# Side-chain swaps in a minibinder against a DUF4136 domain-containing protein

The target was a DUF4136 domain-containing protein.

Target sequence: MKKMLLPSVLMIVAVNASADKCDYSPPSIMKAAYQEGLSTPVYFSSYQFNLPGKPRSLLSGDGFVASYPSQGYVGQQHVTSRPWSDQAEIFTSSSHAVADAYRLIYGVSSGENLNHEEVEELKRQRSLLKLDCNAHVTRYLIGGSVDVIWQPSRSKDDFHTVLILGSENVELITIRLPVEEVRQVIFSIKRRM

Starting binder: MSKNGDKKLILRFINPKTGLLDEKEYDIDFDPNDEEGFVEFFAKAEKEEGEKKILNISQPEVPPEQLMDKEILYRAFEKYLIRRN

Structure prediction before any mutation:
Amino acid sequence: MKKMLLPSVLMIVAVNASADKCDYSPPSIMKAAYQEGLSTPVYFSSYQFNLPGKPRSLLSGDGFVASYPSQGYVGQQHVTSRPWSDQAEIFTSSSHAVADAYRLIYGVSSGENLNHEEVEELKRQRSLLKLDCNAHVTRYLIGGSVDVIWQPSRSKDDFHTVLILGSENVELITIRLPVEEVRQVIFSIKRRM
Amino acid sequence: MSKNGDKKLILRFINPKTGLLDEKEYDIDFDPNDEEGFVEFFAKAEKEEGEKKILNISQPEVPPEQLMDKEILYRAFEKYLIRRN
Repeated sequence: MKKMLLPSVLMIVAVNASADKCDYSPPSIMKAAYQEGLSTPVYFSSYQFNLPGKPRSLLSGDGFVASYPSQGYVGQQHVTSRPWSDQAEIFTSSSHAVADAYRLIYGVSSGENLNHEEVEELKRQRSLLKLDCNAHVTRYLIGGSVDVIWQPSRSKDDFHTVLILGSENVELITIRLPVEEVRQVIFSIKRRM
Repeated sequence: MSKNGDKKLILRFINPKTGLLDEKEYDIDFDPNDEEGFVEFFAKAEKEEGEKKILNISQPEVPPEQLMDKEILYRAFEKYLIRRN
């Protein structure tokens, strides 16, 4: 060939190769048995779970924060549905329930009826939450009753994200602990009596 | 003189109106051993976000020489949470 491949053609390959080729794959729901914990339960909203071991401190407010040595952490926030303002509205074609928004973001609910703006917002939210093909998100129906999404941390210095999906509310749990302790928390989730 | 500008911190926010999460990465341009400096930083960052609240913090995946002391960060964040309420 008389023309050499221009360096710019080869450089363009890097940009195109890095485009969103690693798409998020939504989890299938898996049945899991409730596992009764041996440690102290914590109660919140309609639920309880067991904290692993002994936290160094426990702070209570609108939710709770349990701290552990070496930056170990368990935090819980109750997230309730509110009427969306025009400036804060995210999924105008869906229910205003917070759980519906999280179901769309994590792919538990189909996005087939979203308009273009909603699809772009869904992509933006997934990018912010680092929901790509490496997220390894799982979903459990614990004890036949509790619908839970688990997004594992990407490294020991990052948080696991756990969502308890209610009909109108979400319990958001963030955890920085060894994965076996994260599993203890997740599978000890049940509705409180 | 400390190597300001190569230390980074990730703040995860929750929007109380929507319940949705947001993350922002910040360059730390003050002494990373200054526990009270982090408390003030958290307050400023949350105020700049308007209605969003800091949910948790983390460090990005960086070489070990760019990591900050986890115990200082964690104590500062706990202190910030206490003062916020």

All structures and binding verdicts here were computed, and none was checked by experiment.

## Variant 1: p.Leu20Val

Predicted affinity with p.Leu20Val was compromised, so the starting design remained the template, the best design so far. Binder Leu20, on strand 2, had rested against target Tyr102 and Gln125. Valine is shorter and branches near the backbone, so it may have lacked the reach, although the variant's placement was too uncertain to tell.

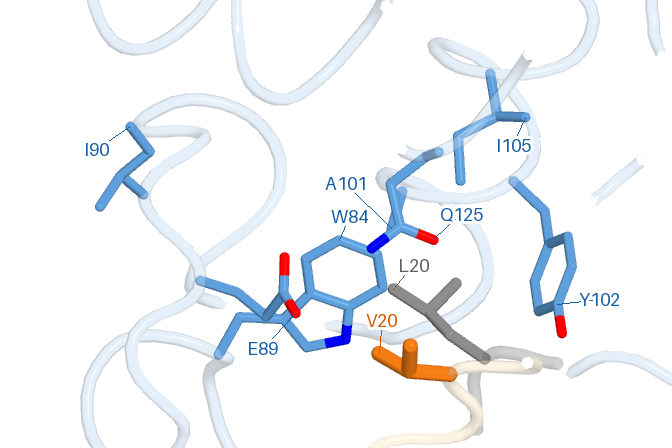
The p.Leu20Val site, with the old side chain gray, the new one orange, and target residues including Tyr102 and Gln125 blue. Each close-up shows one of several predicted models, with close polar atoms joined by dashes; the text counts only contacts that most of the models share.

## Variant 2: p.Phe77Asp

With p.Phe77Asp, modelled binding was greatly diminished, and the swap was dropped. Binder Phe77, on helix 2, had only grazed target Tyr73, yet the variant found no reliable docking position. So light a contact hardly explained the loss; perhaps the ring supported the binder's own fold.

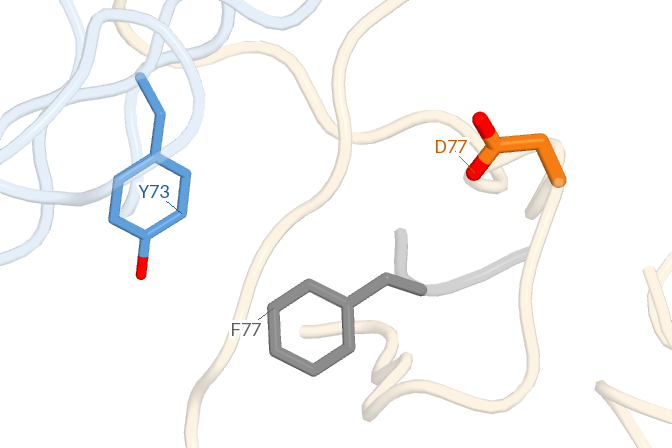
The p.Phe77Asp variant laid onto the template's pose, beside target Tyr73.

## Variant 3: p.Asp22Glu + p.Tyr74Gln

The computed binding verdict on p.Asp22Glu + p.Tyr74Gln was an improvement, and this became the template. On binder strand 2, Asp22 had brushed target Leu128, whereas Glu22 made no lasting contact. On helix 2, Gln74 lay against target Gln71 as the tyrosine had, while binder Glu71 lost its hydrogen bond to the backbone of target Ser70. These contacts did not explain the gain, and this variant alone could not assign it to either swap.

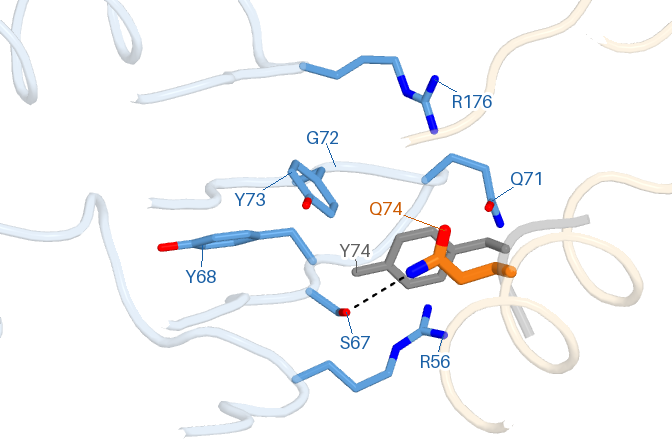
The p.Tyr74Gln swap among target residues including Tyr68, Gln71 and Gly72.

## Variant 4: p.Asn56Asp + p.Leu81Met

Under p.Asn56Asp + p.Leu81Met, the predicted interaction was strongly disfavoured, and neither swap was kept. Binder Asn56, on strand 3, had touched target Tyr73 and Phe159 and hydrogen-bonded to Thr174; aspartate retained only Phe159. Binder Leu81, on helix 2, had nestled against target Leu59 and Val65, but methionine merely skimmed Val65. Binder Lys17 also left target Gln87. Either a charge beside aromatic rings or looser hydrophobic packing could have been responsible.

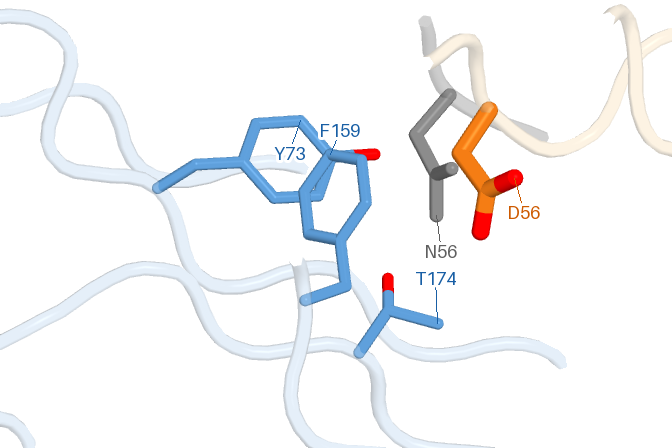
The p.Asn56Asp swap with target Tyr73, Phe159 and Thr174.

## Variant 5: p.Glu78Phe

Expected affinity with p.Glu78Phe was severely compromised, and the template stood. Binder Glu78, on helix 2, had hydrogen-bonded to target Ser67, which a phenyl ring cannot do in the same way. That loss plausibly mattered, but no dependable complex emerged to show what the ring did instead.

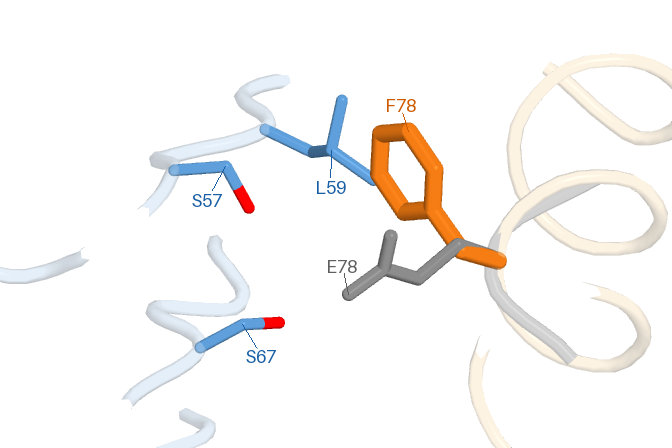
The p.Glu78Phe variant superposed on the template's pose, near target Ser57, Leu59 and Ser67.

## Variant 6: p.Gln74Tyr + p.Glu78Asp

Modelled binding was sharply diminished by p.Gln74Tyr + p.Glu78Asp, so both were discarded. The binder shifted, and its restored Tyr74 leaned on target Arg176 rather than Gln71. Binder Asp78 kept the charge but lost the bond to target Ser67, possibly for being a methylene short. Binder Leu20 picked up target Ile90, while binder Lys17 and Lys70 lost target Gln87 and Gln71, respectively. The effects of the two swaps could not be separated.

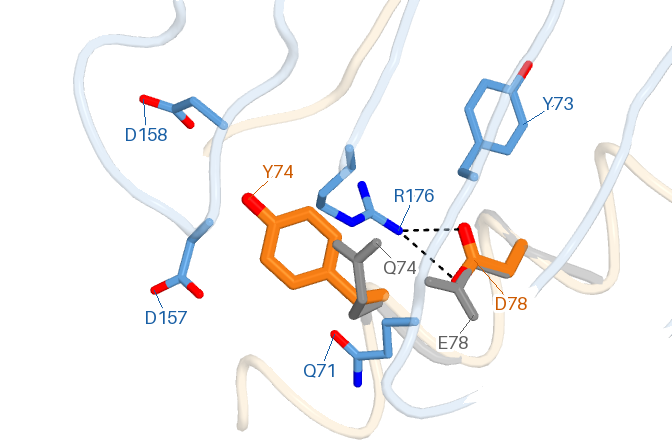
The p.Gln74Tyr + p.Glu78Asp swaps, with the old binder laid onto the new pose near target Gln71, Tyr73 and Arg176.

## Variant 7: p.Ser58Asn

For p.Ser58Asn, the verdict was improved predicted binding, and the swap joined the template. Binder Ser58, on strand 3, had scarcely reached target Asp157, Asp158, Phe159 and Arg176. Asparagine hydrogen-bonded to the Asp157 backbone, Asp158 and Arg176, and settled against Phe159. Its longer side chain ends in an amide that both donates and accepts hydrogen bonds, which probably suited this patch of mixed charge. That apparently outweighed the hydrogen bonds lost from binder Arg12 to target Thr161 and from the binder's Ile57 backbone to target Arg176.

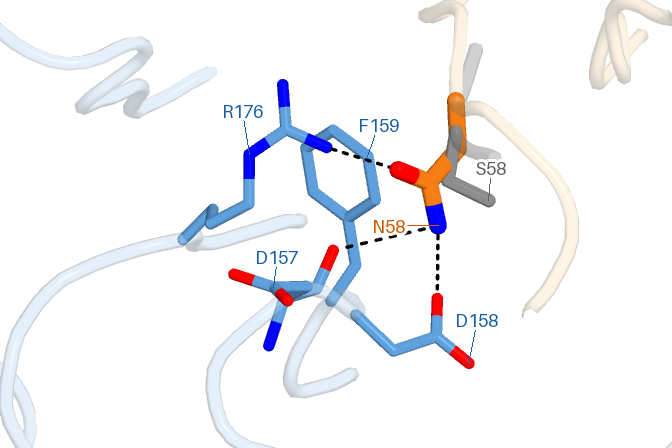
The p.Ser58Asn swap with target Asp157, Asp158, Phe159 and Arg176.

## Variant 8: p.Lys17Glu + p.Ile57Gln

Under p.Lys17Glu + p.Ile57Gln, the computed interaction was heavily disfavoured, and the pair was set aside. Lys17, in a binder loop, had formed a salt bridge with target Glu89, so reversing its charge may have brought repulsion. Binder Ile57, on strand 3, had only light contact with target Phe159 and Arg176. The variant could not be placed with confidence, and either swap might have contributed.

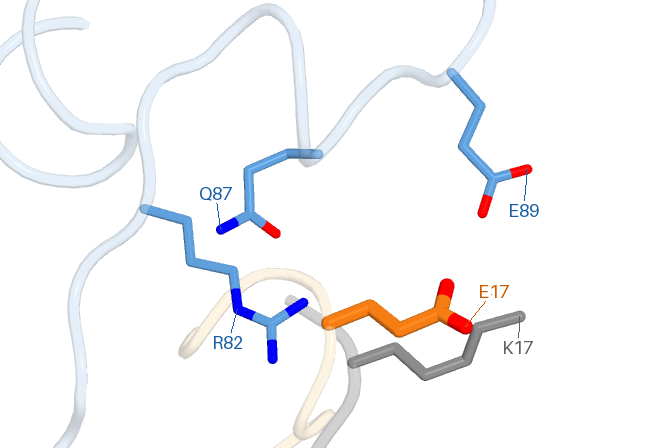
The p.Lys17Glu swap overlaid on the template's pose, near target Arg82, Gln87 and Glu89.

## Variant 9: p.Leu20Tyr + p.Glu78Tyr

Predicted affinity with p.Leu20Tyr + p.Glu78Tyr was badly compromised, leaving the template unchanged. Binder Leu20 had sat against target Tyr102 and Ile105, and binder Glu78 had bonded to target Ser67. A bulky ring may have fitted poorly at either site, but the variant gave no trustworthy arrangement to inspect.

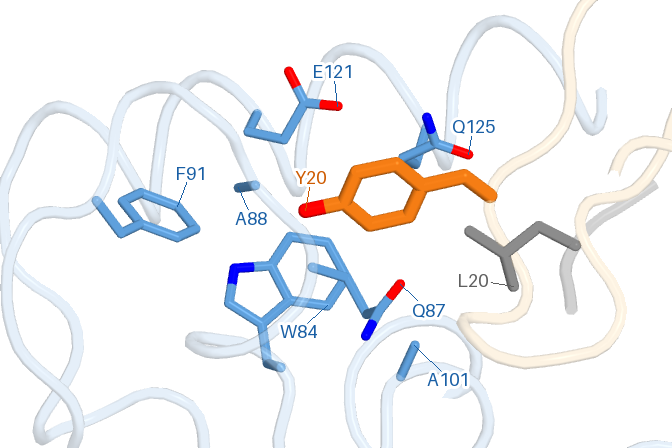
The p.Leu20Tyr swap amid target residues including Trp84, Phe91 and Gln125.

## Variant 10: p.Glu78Phe

Examined on the current template, p.Glu78Phe diminished modelled binding and was not kept. This time the binder's ring had a definite place, across target Ser57, Leu59, Val65, Ala66 and Ser67, without the hydrogen bond to Ser67. Binder Leu20 and Gln74 gained packing too. However, binder Ile14 left target Leu172, and the salt bridges from binder Glu23 to target Lys130 and binder Lys53 to target Asp62 disappeared. The extra packing seemingly did not repay these losses.

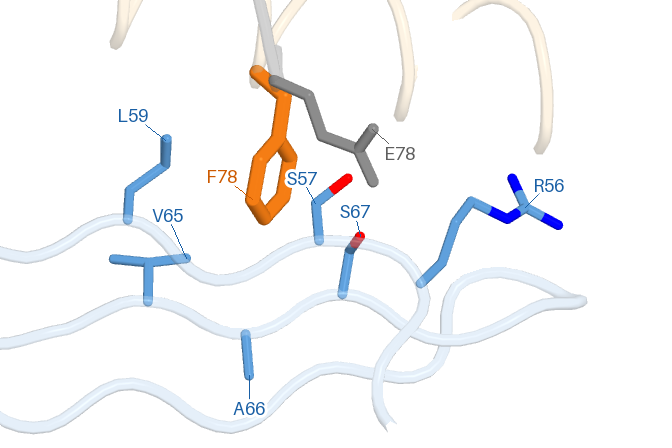
The p.Glu78Phe swap with target residues including Leu59, Val65 and Ser67.

## Variant 11: p.Lys53His + p.Asn58Arg

The verdict on p.Lys53His + p.Asn58Arg was worsened predicted binding, so the template held. On binder strand 3, His53 lost the lysine's salt bridge to target Asp62. Binder Arg58 paired with target Asp158 and stayed against Phe159, but gave up asparagine's hydrogen bonds to the Asp157 backbone and Arg176. Binder Arg12 and Ile57 regained their earlier hydrogen bonds, while binder Glu23 lost target Lys130. Arginine may have suited the aspartates better than nearby target Arg176, though neither swap was tested alone.

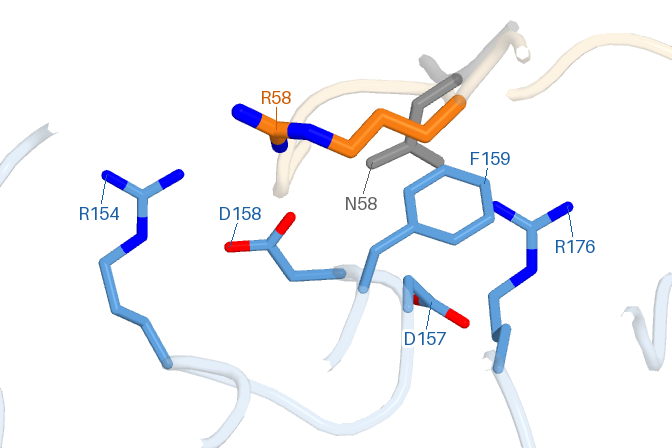
The p.Asn58Arg swap near target Asp157, Asp158, Phe159 and Arg176.

## Variant 12: p.Gly19Leu + p.Lys53Asp

Under p.Gly19Leu + p.Lys53Asp, the expected interaction was strongly disfavoured, and both swaps were dropped. Binder Gly19, on strand 2, had made a backbone hydrogen bond to target Tyr102. Leucine exchanged it for glancing contacts, including target Val79, Trp84 and Val98. Binder Asp53 put a negative charge beside target Asp62, where a salt bridge had been. Either change could have hurt, despite new packing between binder Leu20 and target Gln125.

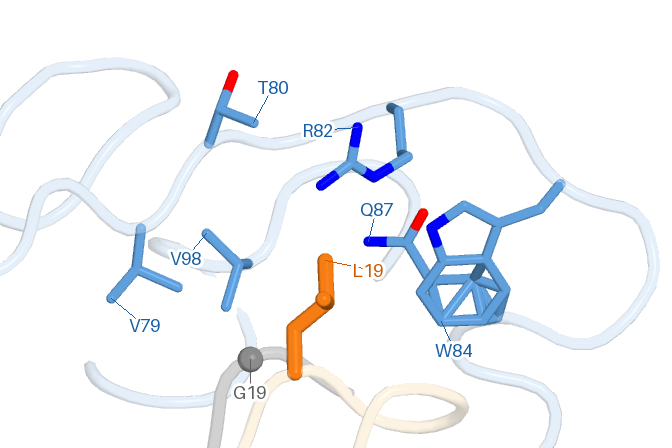
The p.Gly19Leu swap among target residues including Val79, Trp84 and Val98.

## Variant 13: p.Phe77Arg

Computed affinity with p.Phe77Arg was severely compromised, and the template kept Phe77. As with aspartate, replacing this ring at the edge of target Tyr73 left no convincing bound position. The poor showing of both charges suggested a need for a hydrophobic residue, perhaps to seat helix 2 within the binder.

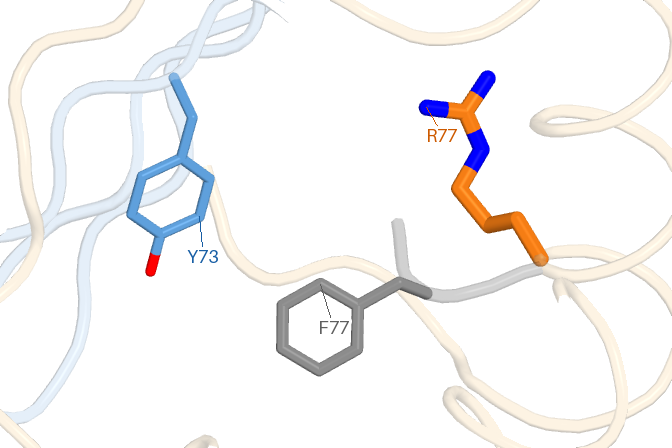
The p.Phe77Arg variant laid onto the template's pose, next to target Tyr73.

## Variant 14: p.Leu55Tyr + p.Glu78His

Predicted binding was greatly diminished by p.Leu55Tyr + p.Glu78His, and neither was carried forward. Binder Leu55, on strand 3, had made a backbone hydrogen bond to target Tyr73 and fitted against Leu172 and Thr174. Tyrosine may have crowded that site, or histidine may have replaced binder Glu78 poorly at target Ser67. The docking was too uncertain to decide.

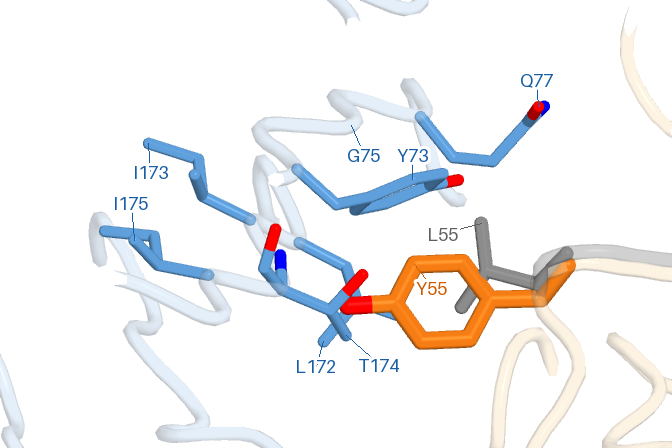
The p.Leu55Tyr swap superposed on the template's pose, near target Tyr73, Leu172 and Thr174.

## Variant 15: p.Glu22Asp

For p.Glu22Asp, the verdict was improved modelled binding, and this reversion entered the template. Binder Glu22 had lacked a stable partner, whereas Asp22 formed a salt bridge with target Arg124. The backbone of binder Leu21 also bonded to Arg124, and binder Leu20 traded target Tyr102 and Ile105 for Glu121 and Gln125. With the charge unchanged, the shorter side chain probably let strand 2 sit better against this target helix.

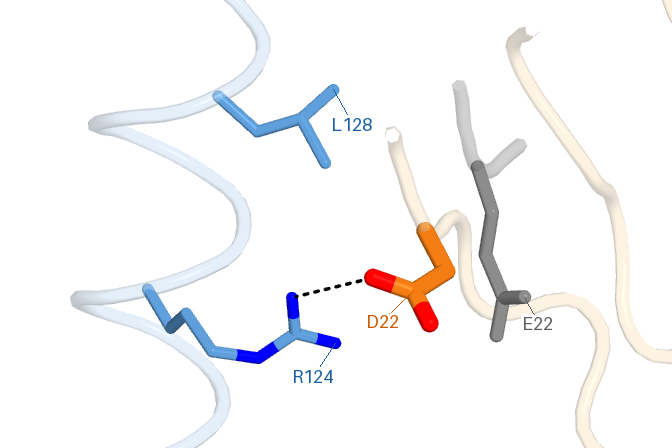
The p.Glu22Asp swap with target Arg124 and Leu128.

## Variant 16: p.Asn56Met

Under p.Asn56Met, the predicted interaction was disfavoured, and the template retained Asn56. Both side chains lay against target Phe159, and binder Thr18 gained contact with target Ile90. However, binder Asn58 and Gln74 lost hydrogen bonds to the backbones of target Asp157 and Tyr68, respectively. The longer methionine may have nudged those partners out of register.

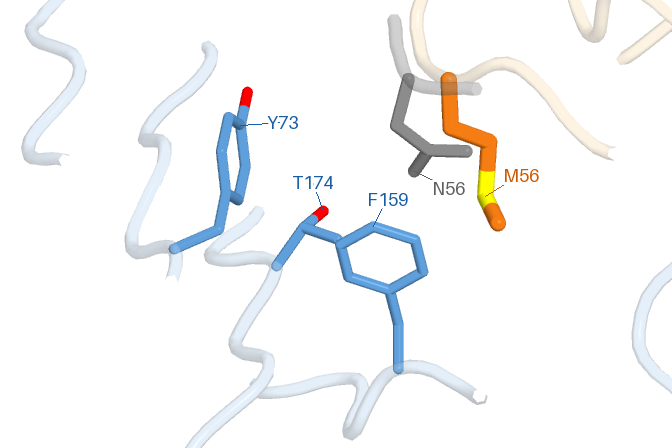
The p.Asn56Met swap with target Tyr73, Phe159 and Thr174.

## The resulting design and what the target wanted

The best design was variant 15, whose interface was confidently modelled and whose predicted binding was far better than the start's. With position 22 restored, it differed only by p.Tyr74Gln + p.Ser58Asn.

Final binder: MSKNGDKKLILRFINPKTGLLDEKEYDIDFDPNDEEGFVEFFAKAEKEEGEKKILNINQPEVPPEQLMDKEILQRAFEKYLIRRN

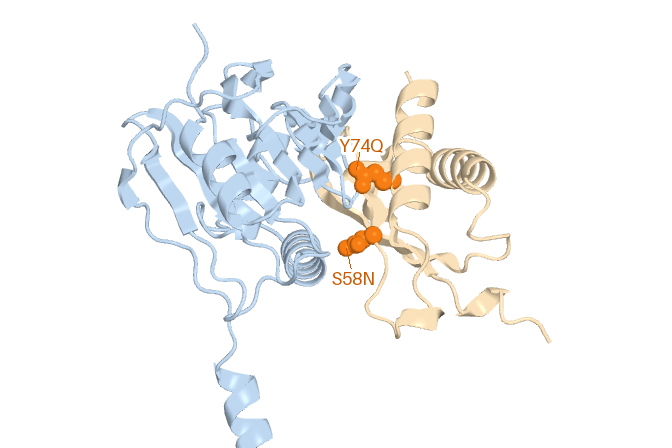
The whole final complex, with the target pale blue, the binder pale orange, and the p.Tyr74Gln and p.Ser58Asn side chains as orange spheres.

The predictions favoured amides where the target offered backbone partners. The clearest case was binder Asn58, spanning the target's Asp157–Phe159 loop and Arg176. Binder Gln74 ended up bonded to the backbones of target Tyr68 and Gly72, though it was never tested alone. Acids needed a suitable length: aspartate at binder position 22 for target Arg124, and apparently glutamate at 78 for target Ser67. Binder Lys70 and Glu71, never varied, complemented target Asp157 and Arg56.

Leucines supplied much of the packing, with binder Leu20 and Leu21 along the target helix around Gln125, and binder Leu81 against target Leu59 and Val65. The models also favoured keeping binder Asn56 and Phe77 and, on the weaker evidence of paired swaps, Gly19, Lys53 and Leu55. In the binder, they argued against valine at 20, methionine at 56, a charge at 77, a ring at 78, and probably acids facing target Asp62 or Glu89.